# Substitutions in a minibinder against a c-type cytochrome

The target was a c-type cytochrome from *Pelagibacterium*.

Target sequence: MKTRPHPSKMPHFSSTRRGLGCALVLTGLIAFPAIAQDYGLEGGAIGVEQVERGQQEYLDNCASCHGEDLHSVLSTAPDLTGSVFKYGWAGQTVGAKYNVISATMPAGMGGSLSDQTYIDIVAYILSVNGIATSDDGELPADPEALQSITIAAP

Starting binder sequence: SQTPEELAQEFYQKAQAVVKSGGDKAKRREAYEAYQKARKKLVREVKDEAKMKAALAKQKAQALANPNLSPEAKKIIVLQLFIVYEAFKEKQ

In silico complex, binder last:
């Protein structure tokens, strides 16, 4: 098994649970962990089961190049999180990202997965980047409908 | 029971089938499923890195020398050989 150097945790995230021992009670103010507000979707949602399907499909089809943590392990493959997501995904429609990914991925073998599989993978990528899942909706299996769903910056 | 060379040859044949599927979506999906199975088997069953390198180098030479592959197809197949080696290394 090859071990790559992996930071134990991304330094900009703290998983520290706020406890009642938080001593910063300033007139009732609670100091939240320093987490940037997450991205959102305008006009759509990603589903809980959809993200679960997408995670499995991502691991099967994408992670060998893009990393199990969306940090690429191949120099010619972009990261799918962090600044690449901020500057390359935020502000675009979900349909725009679906179109590029379904046409060009997996590398050299674009179009090899079903439309539903590509849509589920996109939903998973969005969830890892902080878009909240929904119990009541998911990204539709209709590429035209995806053009009306926008990835909103925090 | 299959040698690293046999597993790599099977992987190479399945990668070619995906490249040759063209724009026929049903044919391409079927070929890709077989390609994925061969890739996973190769990564799972070969344990020795030197043998993996040698087997993949042999397939790379075979692809580059193959007159029935276009220059674009050769590039795609060489890329698949790098990808499977990276998956193998990640598993180690």
């Amino acid at each position: 098994m090859k071990t790559r150097p992996h930071p134990s945790k991304m330094p900009h995230f703290s998983s520290t649970r706020r406890g009642l021992g938080c001593a910063l009670v300033l007139t009732g103010l609670i100091a939240f962990p320093a987490i940037a507000q997450d991205y959102g979707l305008e006009g759509g949602a990603i589903g809980v089961e959809q993200v679960e399907r997408g995670q499995q499909e991502y691991l099967d089809n994408c992670a060998s190049c893009h990393g199990e943590d969306l940090h690429s392990v191949l120099s010619t493959a972009p990261d799918l999180t962090g600044s690449v997501f901020k500057y390359g995904w935020a502000g675009q429609t979900v349909g725009a990202k679906y179109n590029v990914i379904s046409a060009t991925m997996p590398a050299g073998m674009g179009g090899s997965l079903s439309d539903q599989t590509y849509i589920d993978i996109v939903a998973y990528i969005l969830s890892v980047n902080g878009i909240a899942t929904s119990d009541d909706g998911e990204l539709p299996a209709d590429p035209e409908a995806l053009q009306s769903i926008t990835i909103a910056a925090p | 029971s299959q040698t690293p060379e046999e597993l790599a040859q099977e992987f190479y044949q399945k990668a070619q089938a995906v490249v040759k599927s063209g724009g026929d979506k049903a044919k391409r999906r079927e070929a890709y499923e077989a390609y994925q199975k061969a890739r996973k088997k190769l990564v799972r069953e070969v344990k020795d890195e030197a043998k993996m390198k040698a087997a993949l180098a042999k397939q790379k030479a075979q692809a580059l020398a193959n007159p029935n592959l276009s220059p674009e197809a050769k590039k795609i197949i060489v890329l698949q050989l790098f990808i499977v080696y990276e998956a193998f290394k990640e598993k180690q």

Every structure and binding outcome described here was computed rather than measured.

## 1. R28T

The first mutant modeled was R28T, and it appeared to impair binding severely. On binder helix 2, R28 had hydrogen-bonded to the target's G110 backbone and to S112, while also resting against S112. With threonine, no reliable binding arrangement emerged, perhaps because such a short side chain could not reach that loop. The starting design remained the current lead.

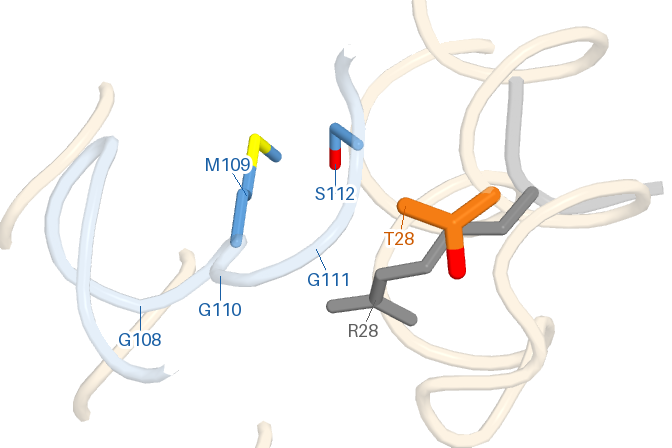
R28T overlaid on the earlier pose, with the old side chain in gray, the new one in orange and target residues G108 to S112 in blue. Dashes in these pictures mark polar contacts in a single prediction; the text counts only contacts that most of the models share.

## 2. R29H

Mutant R29H gave roughly the same predicted affinity as the current lead. On helix 2, arginine had lain against target S114, whereas histidine hydrogen-bonded to the target's S112 backbone. One contact seemed to compensate for the other, and the substitution was not kept.

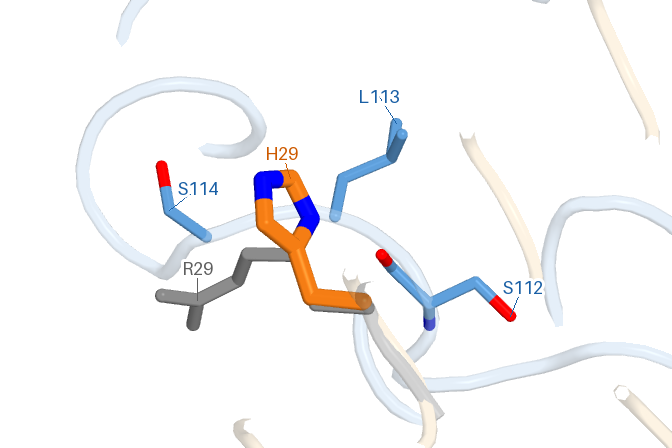
R29H beside target S112, L113 and S114.

## 3. R28N

For R28N, the prediction was a major setback. The binder could no longer be placed with confidence. Asparagine can form hydrogen bonds, but polarity was probably of little use without the length that had let arginine reach target G110 and S112.

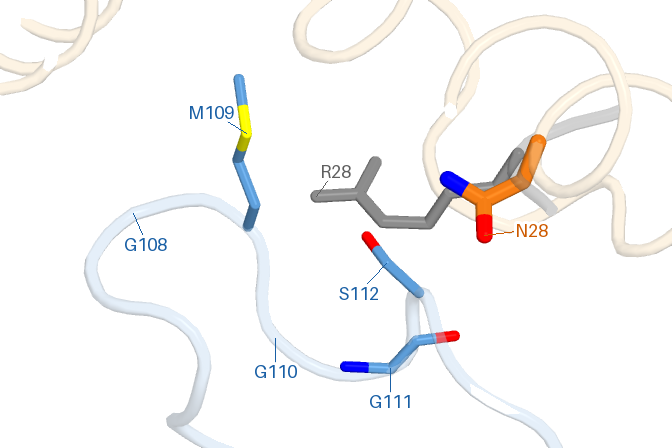
R28N overlaid on the earlier pose, near target G108 to S112.

## 4. A15T+R28M

The binder with A15T+R28M was expected to bind less avidly than the current lead. Position 15, on helix 1, only grazed target M109 with either side chain. M28 still leaned on target S112 but made neither of arginine's hydrogen bonds, and binder L79 lost contact with target A107. The missing bonds were a plausible cause, although neither substitution was tested alone.

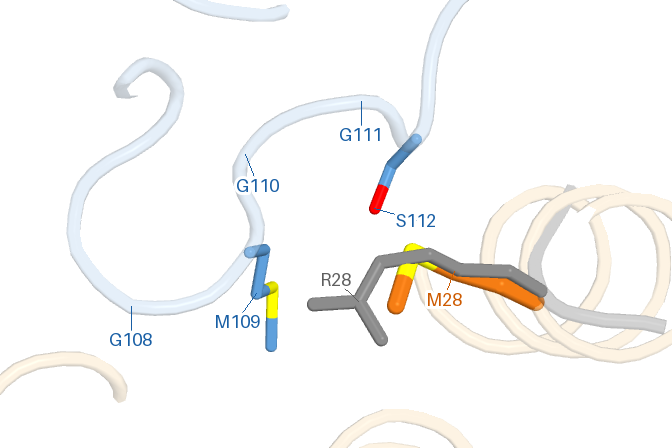
R28M with target residues G108 to S112.

## 5. Y32N

Placed in the current lead, Y32N shifted predicted binding very unfavorably. From helix 2, Y32 had hydrogen-bonded to target N61 and nestled among target P106, M109, S112 and L113. The mutant yielded no trustworthy complex, suggesting that a small amide could not replace the ring's broad packing surface.

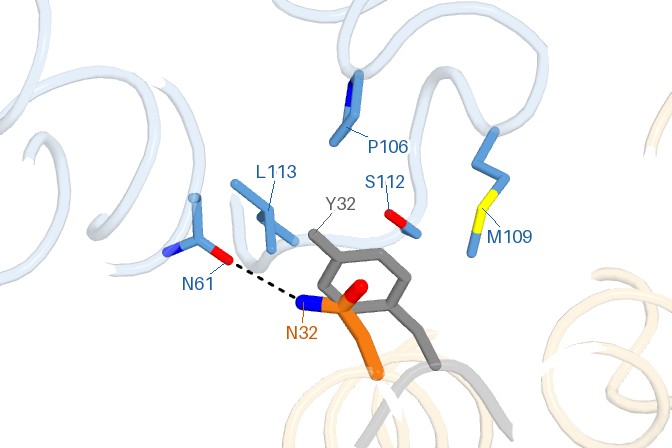
Y32N among target N61, P106, M109, S112 and L113.

## 6. V18L

Calculations indicated that V18L strongly disfavored complex formation. V18, on helix 1, had sat against target M109, and with leucine the binder's placement became uncertain. Both side chains are hydrophobic, so leucine's extra bulk or different branching may have fitted poorly.

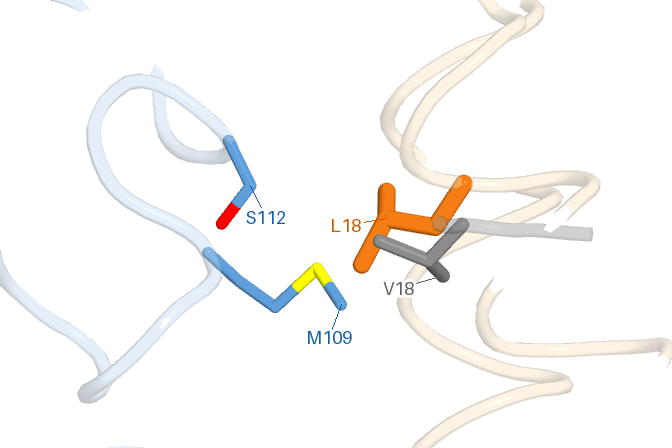
V18L beside target M109 and S112.

## 7. Y32T

When modeled, Y32T appeared to weaken binding greatly. No dependable binding mode was found. Threonine retained a hydroxyl, but presumably could neither carry it to target N61 nor cover the patch around target P106 and M109 as tyrosine had.

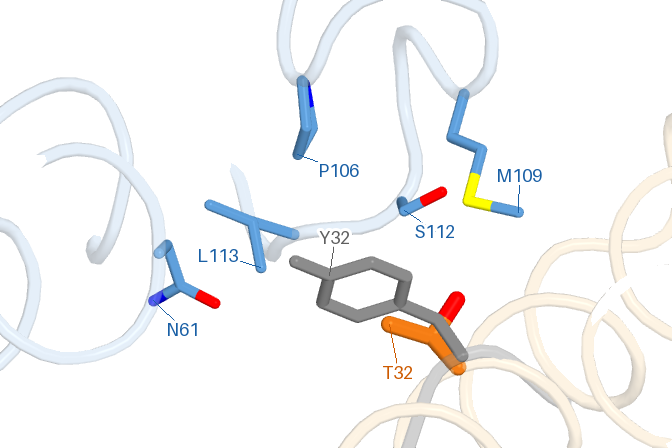
Y32T overlaid on the earlier pose, with target N61, P106, M109, S112 and L113.

## 8. I83W

Mutant I83W showed a loss of predicted affinity. On helix 4, I83 had made a nonpolar contact with target C65. The much larger indole may have crowded this spot, but the mutant complex was too uncertain to show how.

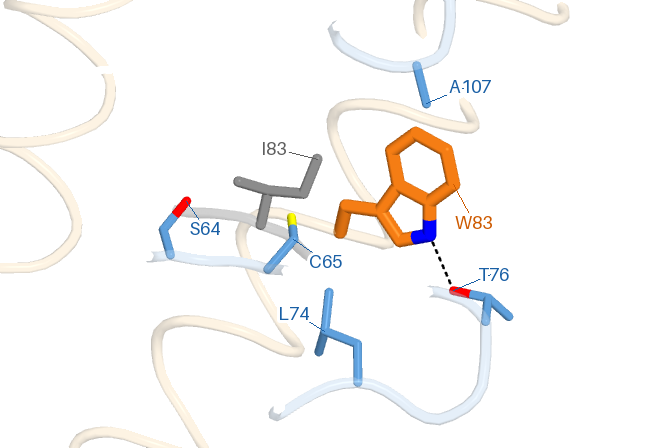
I83W with target S64, C65, L74, T76 and A107.

## 9. Y35R

The computed result for Y35R was a large setback. Y35, on helix 2, had lain against target M109, and the mutant had no convincing placement. Methionine pairs well with aromatic rings, so a flexible, charged arginine was probably a poor substitute.

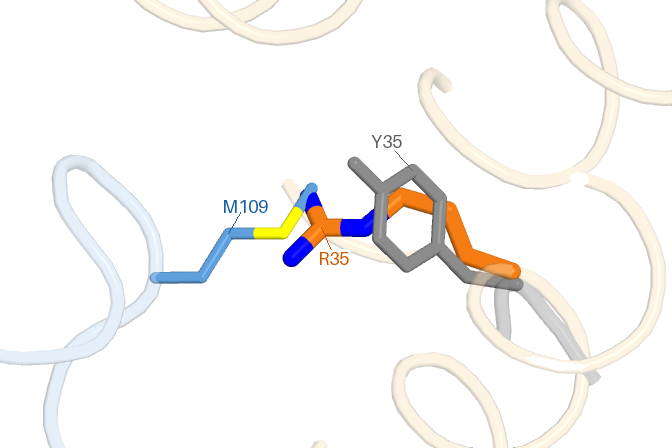
Y35R overlaid on the earlier pose, beside target M109.

## 10. E86L

With E86L, the binder was predicted to bind more avidly than the current lead. The glutamate on helix 4 had scarcely reached target L74, whereas leucine packed against it, plausibly giving that hydrophobic loop residue a better-matched partner.

Elsewhere, binder Y32 and K40 gained packing against target N61 and D60, respectively. Binder Q36 lost its hydrogen bond to the D60 backbone, and binder E90 came close to the similarly charged target E68. E86L was carried forward into the current lead.

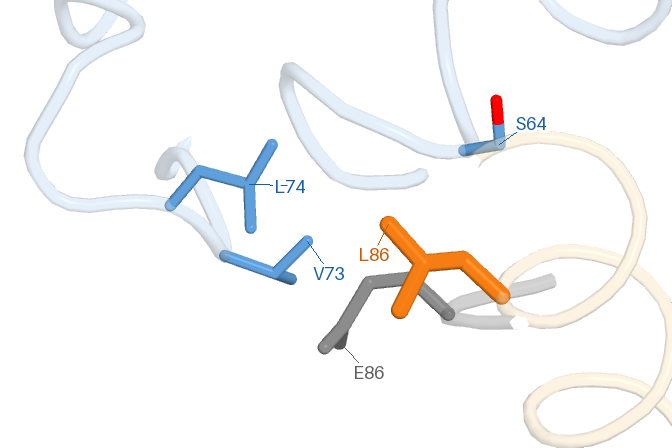
E86L near target S64, V73 and L74.

## 11. A15W+Y35F

Introduced into the current lead, A15W+Y35F shifted modeled binding unfavorably. Despite its size, W15 only brushed target M109, as alanine had, and F35 preserved tyrosine's contact with that methionine.

The contacts changed elsewhere. Binder R28 lost its hydrogen bond to target S112, and binder K40 and L79 stopped packing against target D60 and A107, although binder Q36 regained its bond to the D60 backbone. The losses may have outweighed that gain, but neither substitution could be singled out.

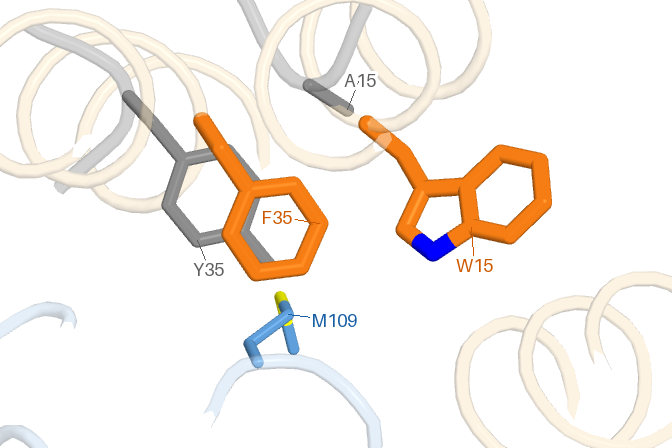
A15W+Y35F around target M109.

## 12. R28Q+R29Q

According to the calculations, R28Q+R29Q favored complex formation. Q28 gave up arginine's packing against target S112 but kept the hydrogen bonds to that residue and the target's G110 backbone. Glutamine apparently combined the reach that threonine and asparagine lacked with the polar tip that methionine lacked.

Q29 traded arginine's contact with target S114 for hydrogen bonds to the backbone of target G111 and L113, plus packing against S112 and L113. Amides suit an exposed loop backbone because they both donate and accept hydrogen bonds. Both substitutions entered the current lead, with their separate contributions unresolved.

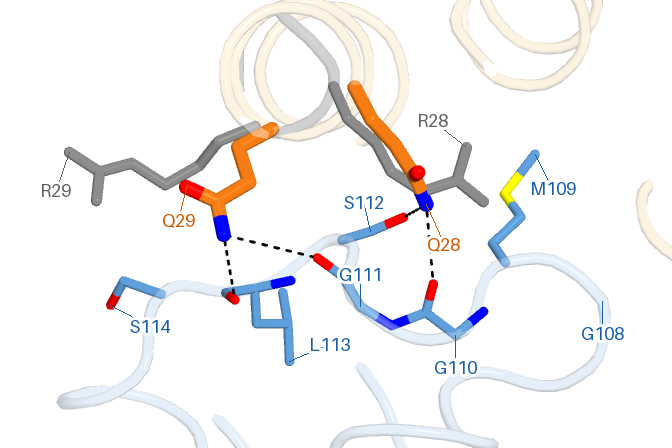
R28Q+R29Q along target residues G108 to S114.

## 13. Y32G

The next mutant modeled, Y32G, appeared to impair binding sharply. Glycine lost tyrosine's hydrogen bond to target N61 and its extensive packing, leaving only a glancing contact with target S112. Binder Q28 lost its bond to S112, while binder Q29 lost its S112 packing and its bond to the target's G111 backbone. Binder Q36 picked up contacts with target S112 and L113, apparently without making up the difference. The ring may therefore have helped position its neighbors too.

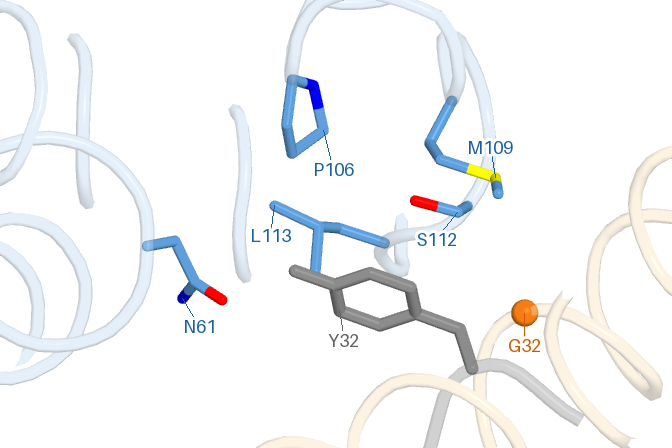
Y32G with target N61, P106, M109, S112 and L113.

## 14. E90M

Mutant E90M produced a large gain in predicted affinity. On helix 4, E90 had pressed against target E68, putting two negative charges close together. Methionine kept that packing without the charge and also contacted target A63. Relief of repulsion and the added nonpolar contact probably both helped, and E90M joined the current lead.

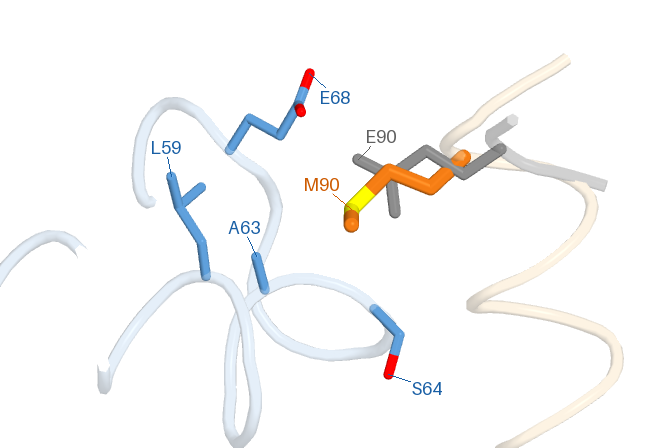
E90M near target L59, A63, S64 and E68.

## 15. F82Y

F82Y amounted to an essentially neutral change in predicted binding. Either ring at this helix 4 position rested against target L74, and the added hydroxyl found no hydrogen-bond partner on the target. The current lead kept F82.

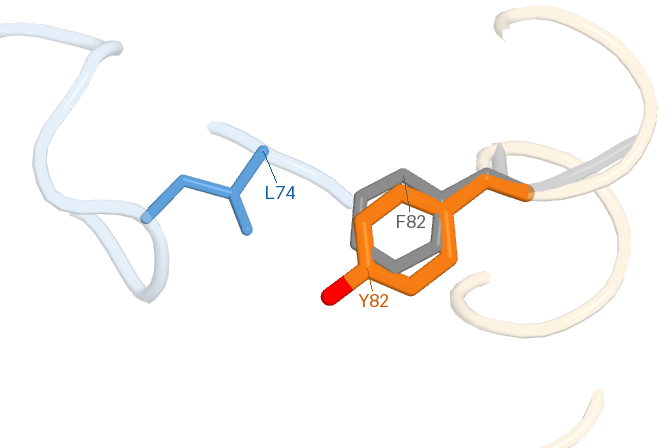
F82Y beside target L74.

## 16. V18F+Y35W

The binder carrying V18F+Y35W was expected to bind far less avidly than the current lead. V18 and Y35 had both touched target M109, and enlarging them together left no reliably positioned complex. Crowding around the methionine would agree with the V18L result, although the effect of each substitution was unknown.

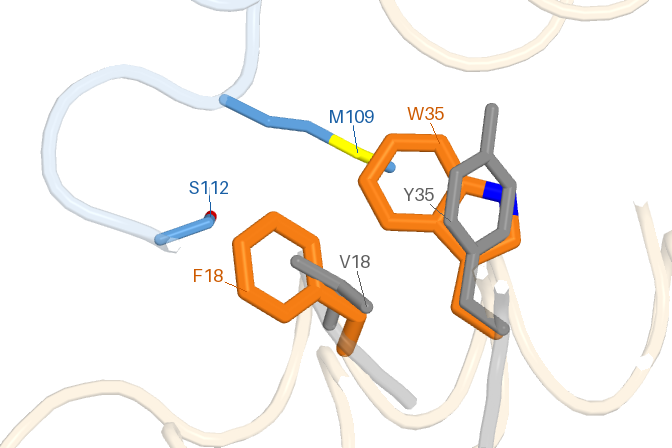
V18F+Y35W overlaid on the earlier pose, with target M109 and S112.

## 17. M90R

In the current lead, M90R moved predicted binding in an unfavorable direction. Arginine kept the packing against target E68, formed a salt bridge with it and hydrogen-bonded to the target's L59 backbone, but lost methionine's contact with target A63. These contacts did not readily explain the decline; the cost of stripping water from a charged group may have contributed. M90 was retained.

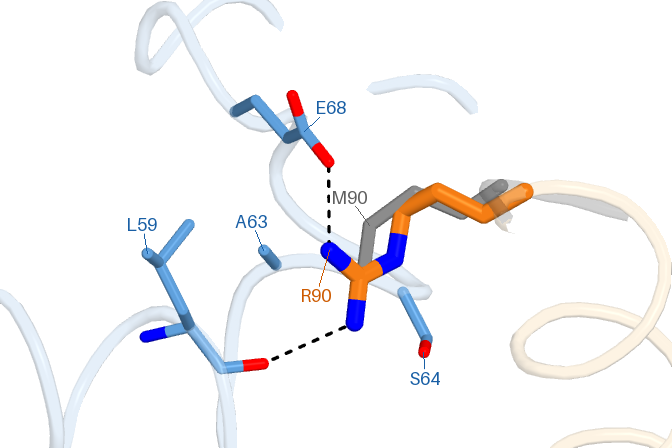
M90R near target L59, A63, S64 and E68.

## The final design and what the predictions favored

The best design overall carried R28Q+R29Q+E86L+E90M. It was predicted to bind far better than the starting design, with a confidently modeled interface.

Final binder sequence: SQTPEELAQEFYQKAQAVVKSGGDKAKQQEAYEAYQKARKKLVREVKDEAKMKAALAKQKAQALANPNLSPEAKKIIVLQLFIVYLAFKMKQ

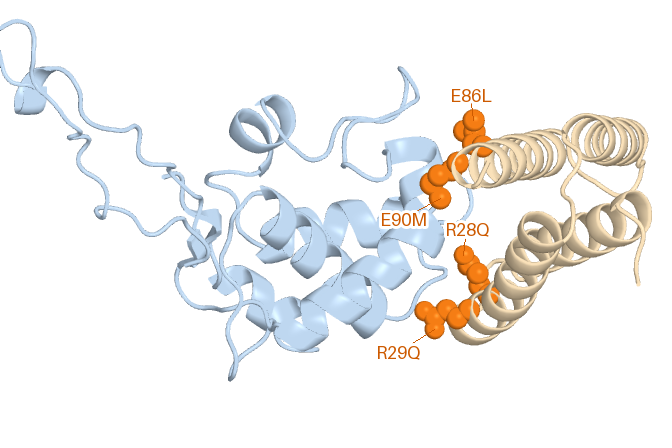
The final complex, with the target in pale blue, the binder in pale orange and side chains that differ from the start as orange spheres.

The predictions favored a binder that fitted closely around the target loop from P106 to S114. On the binder, this called for tyrosine at 32, a compact valine at 18 and an aromatic ring at 35, all touching target M109. Position 28 needed a long side chain able to form hydrogen bonds, and paired glutamines at 28 and 29 did best.

Several unvaried positions also carried the modeled interface. Binder Q36, R39 and K40 made polar contacts with the target's D60 and N61 pair, and binder K25 formed a salt bridge with target D115. Binder I76, L79 and Q80 lined target A107 to M109.

Along helix 4, the predictions favored uncharged packing: binder F82 (or tyrosine) and L86 against target L74, binder I83 against target C65, and binder M90 against target A63 and E68. The choices to avoid in the binder were short side chains at 28 or 32, extra bulk at 18 or 83, arginine at 35, glutamate at 86, and a charge at 90, even one that formed a salt bridge.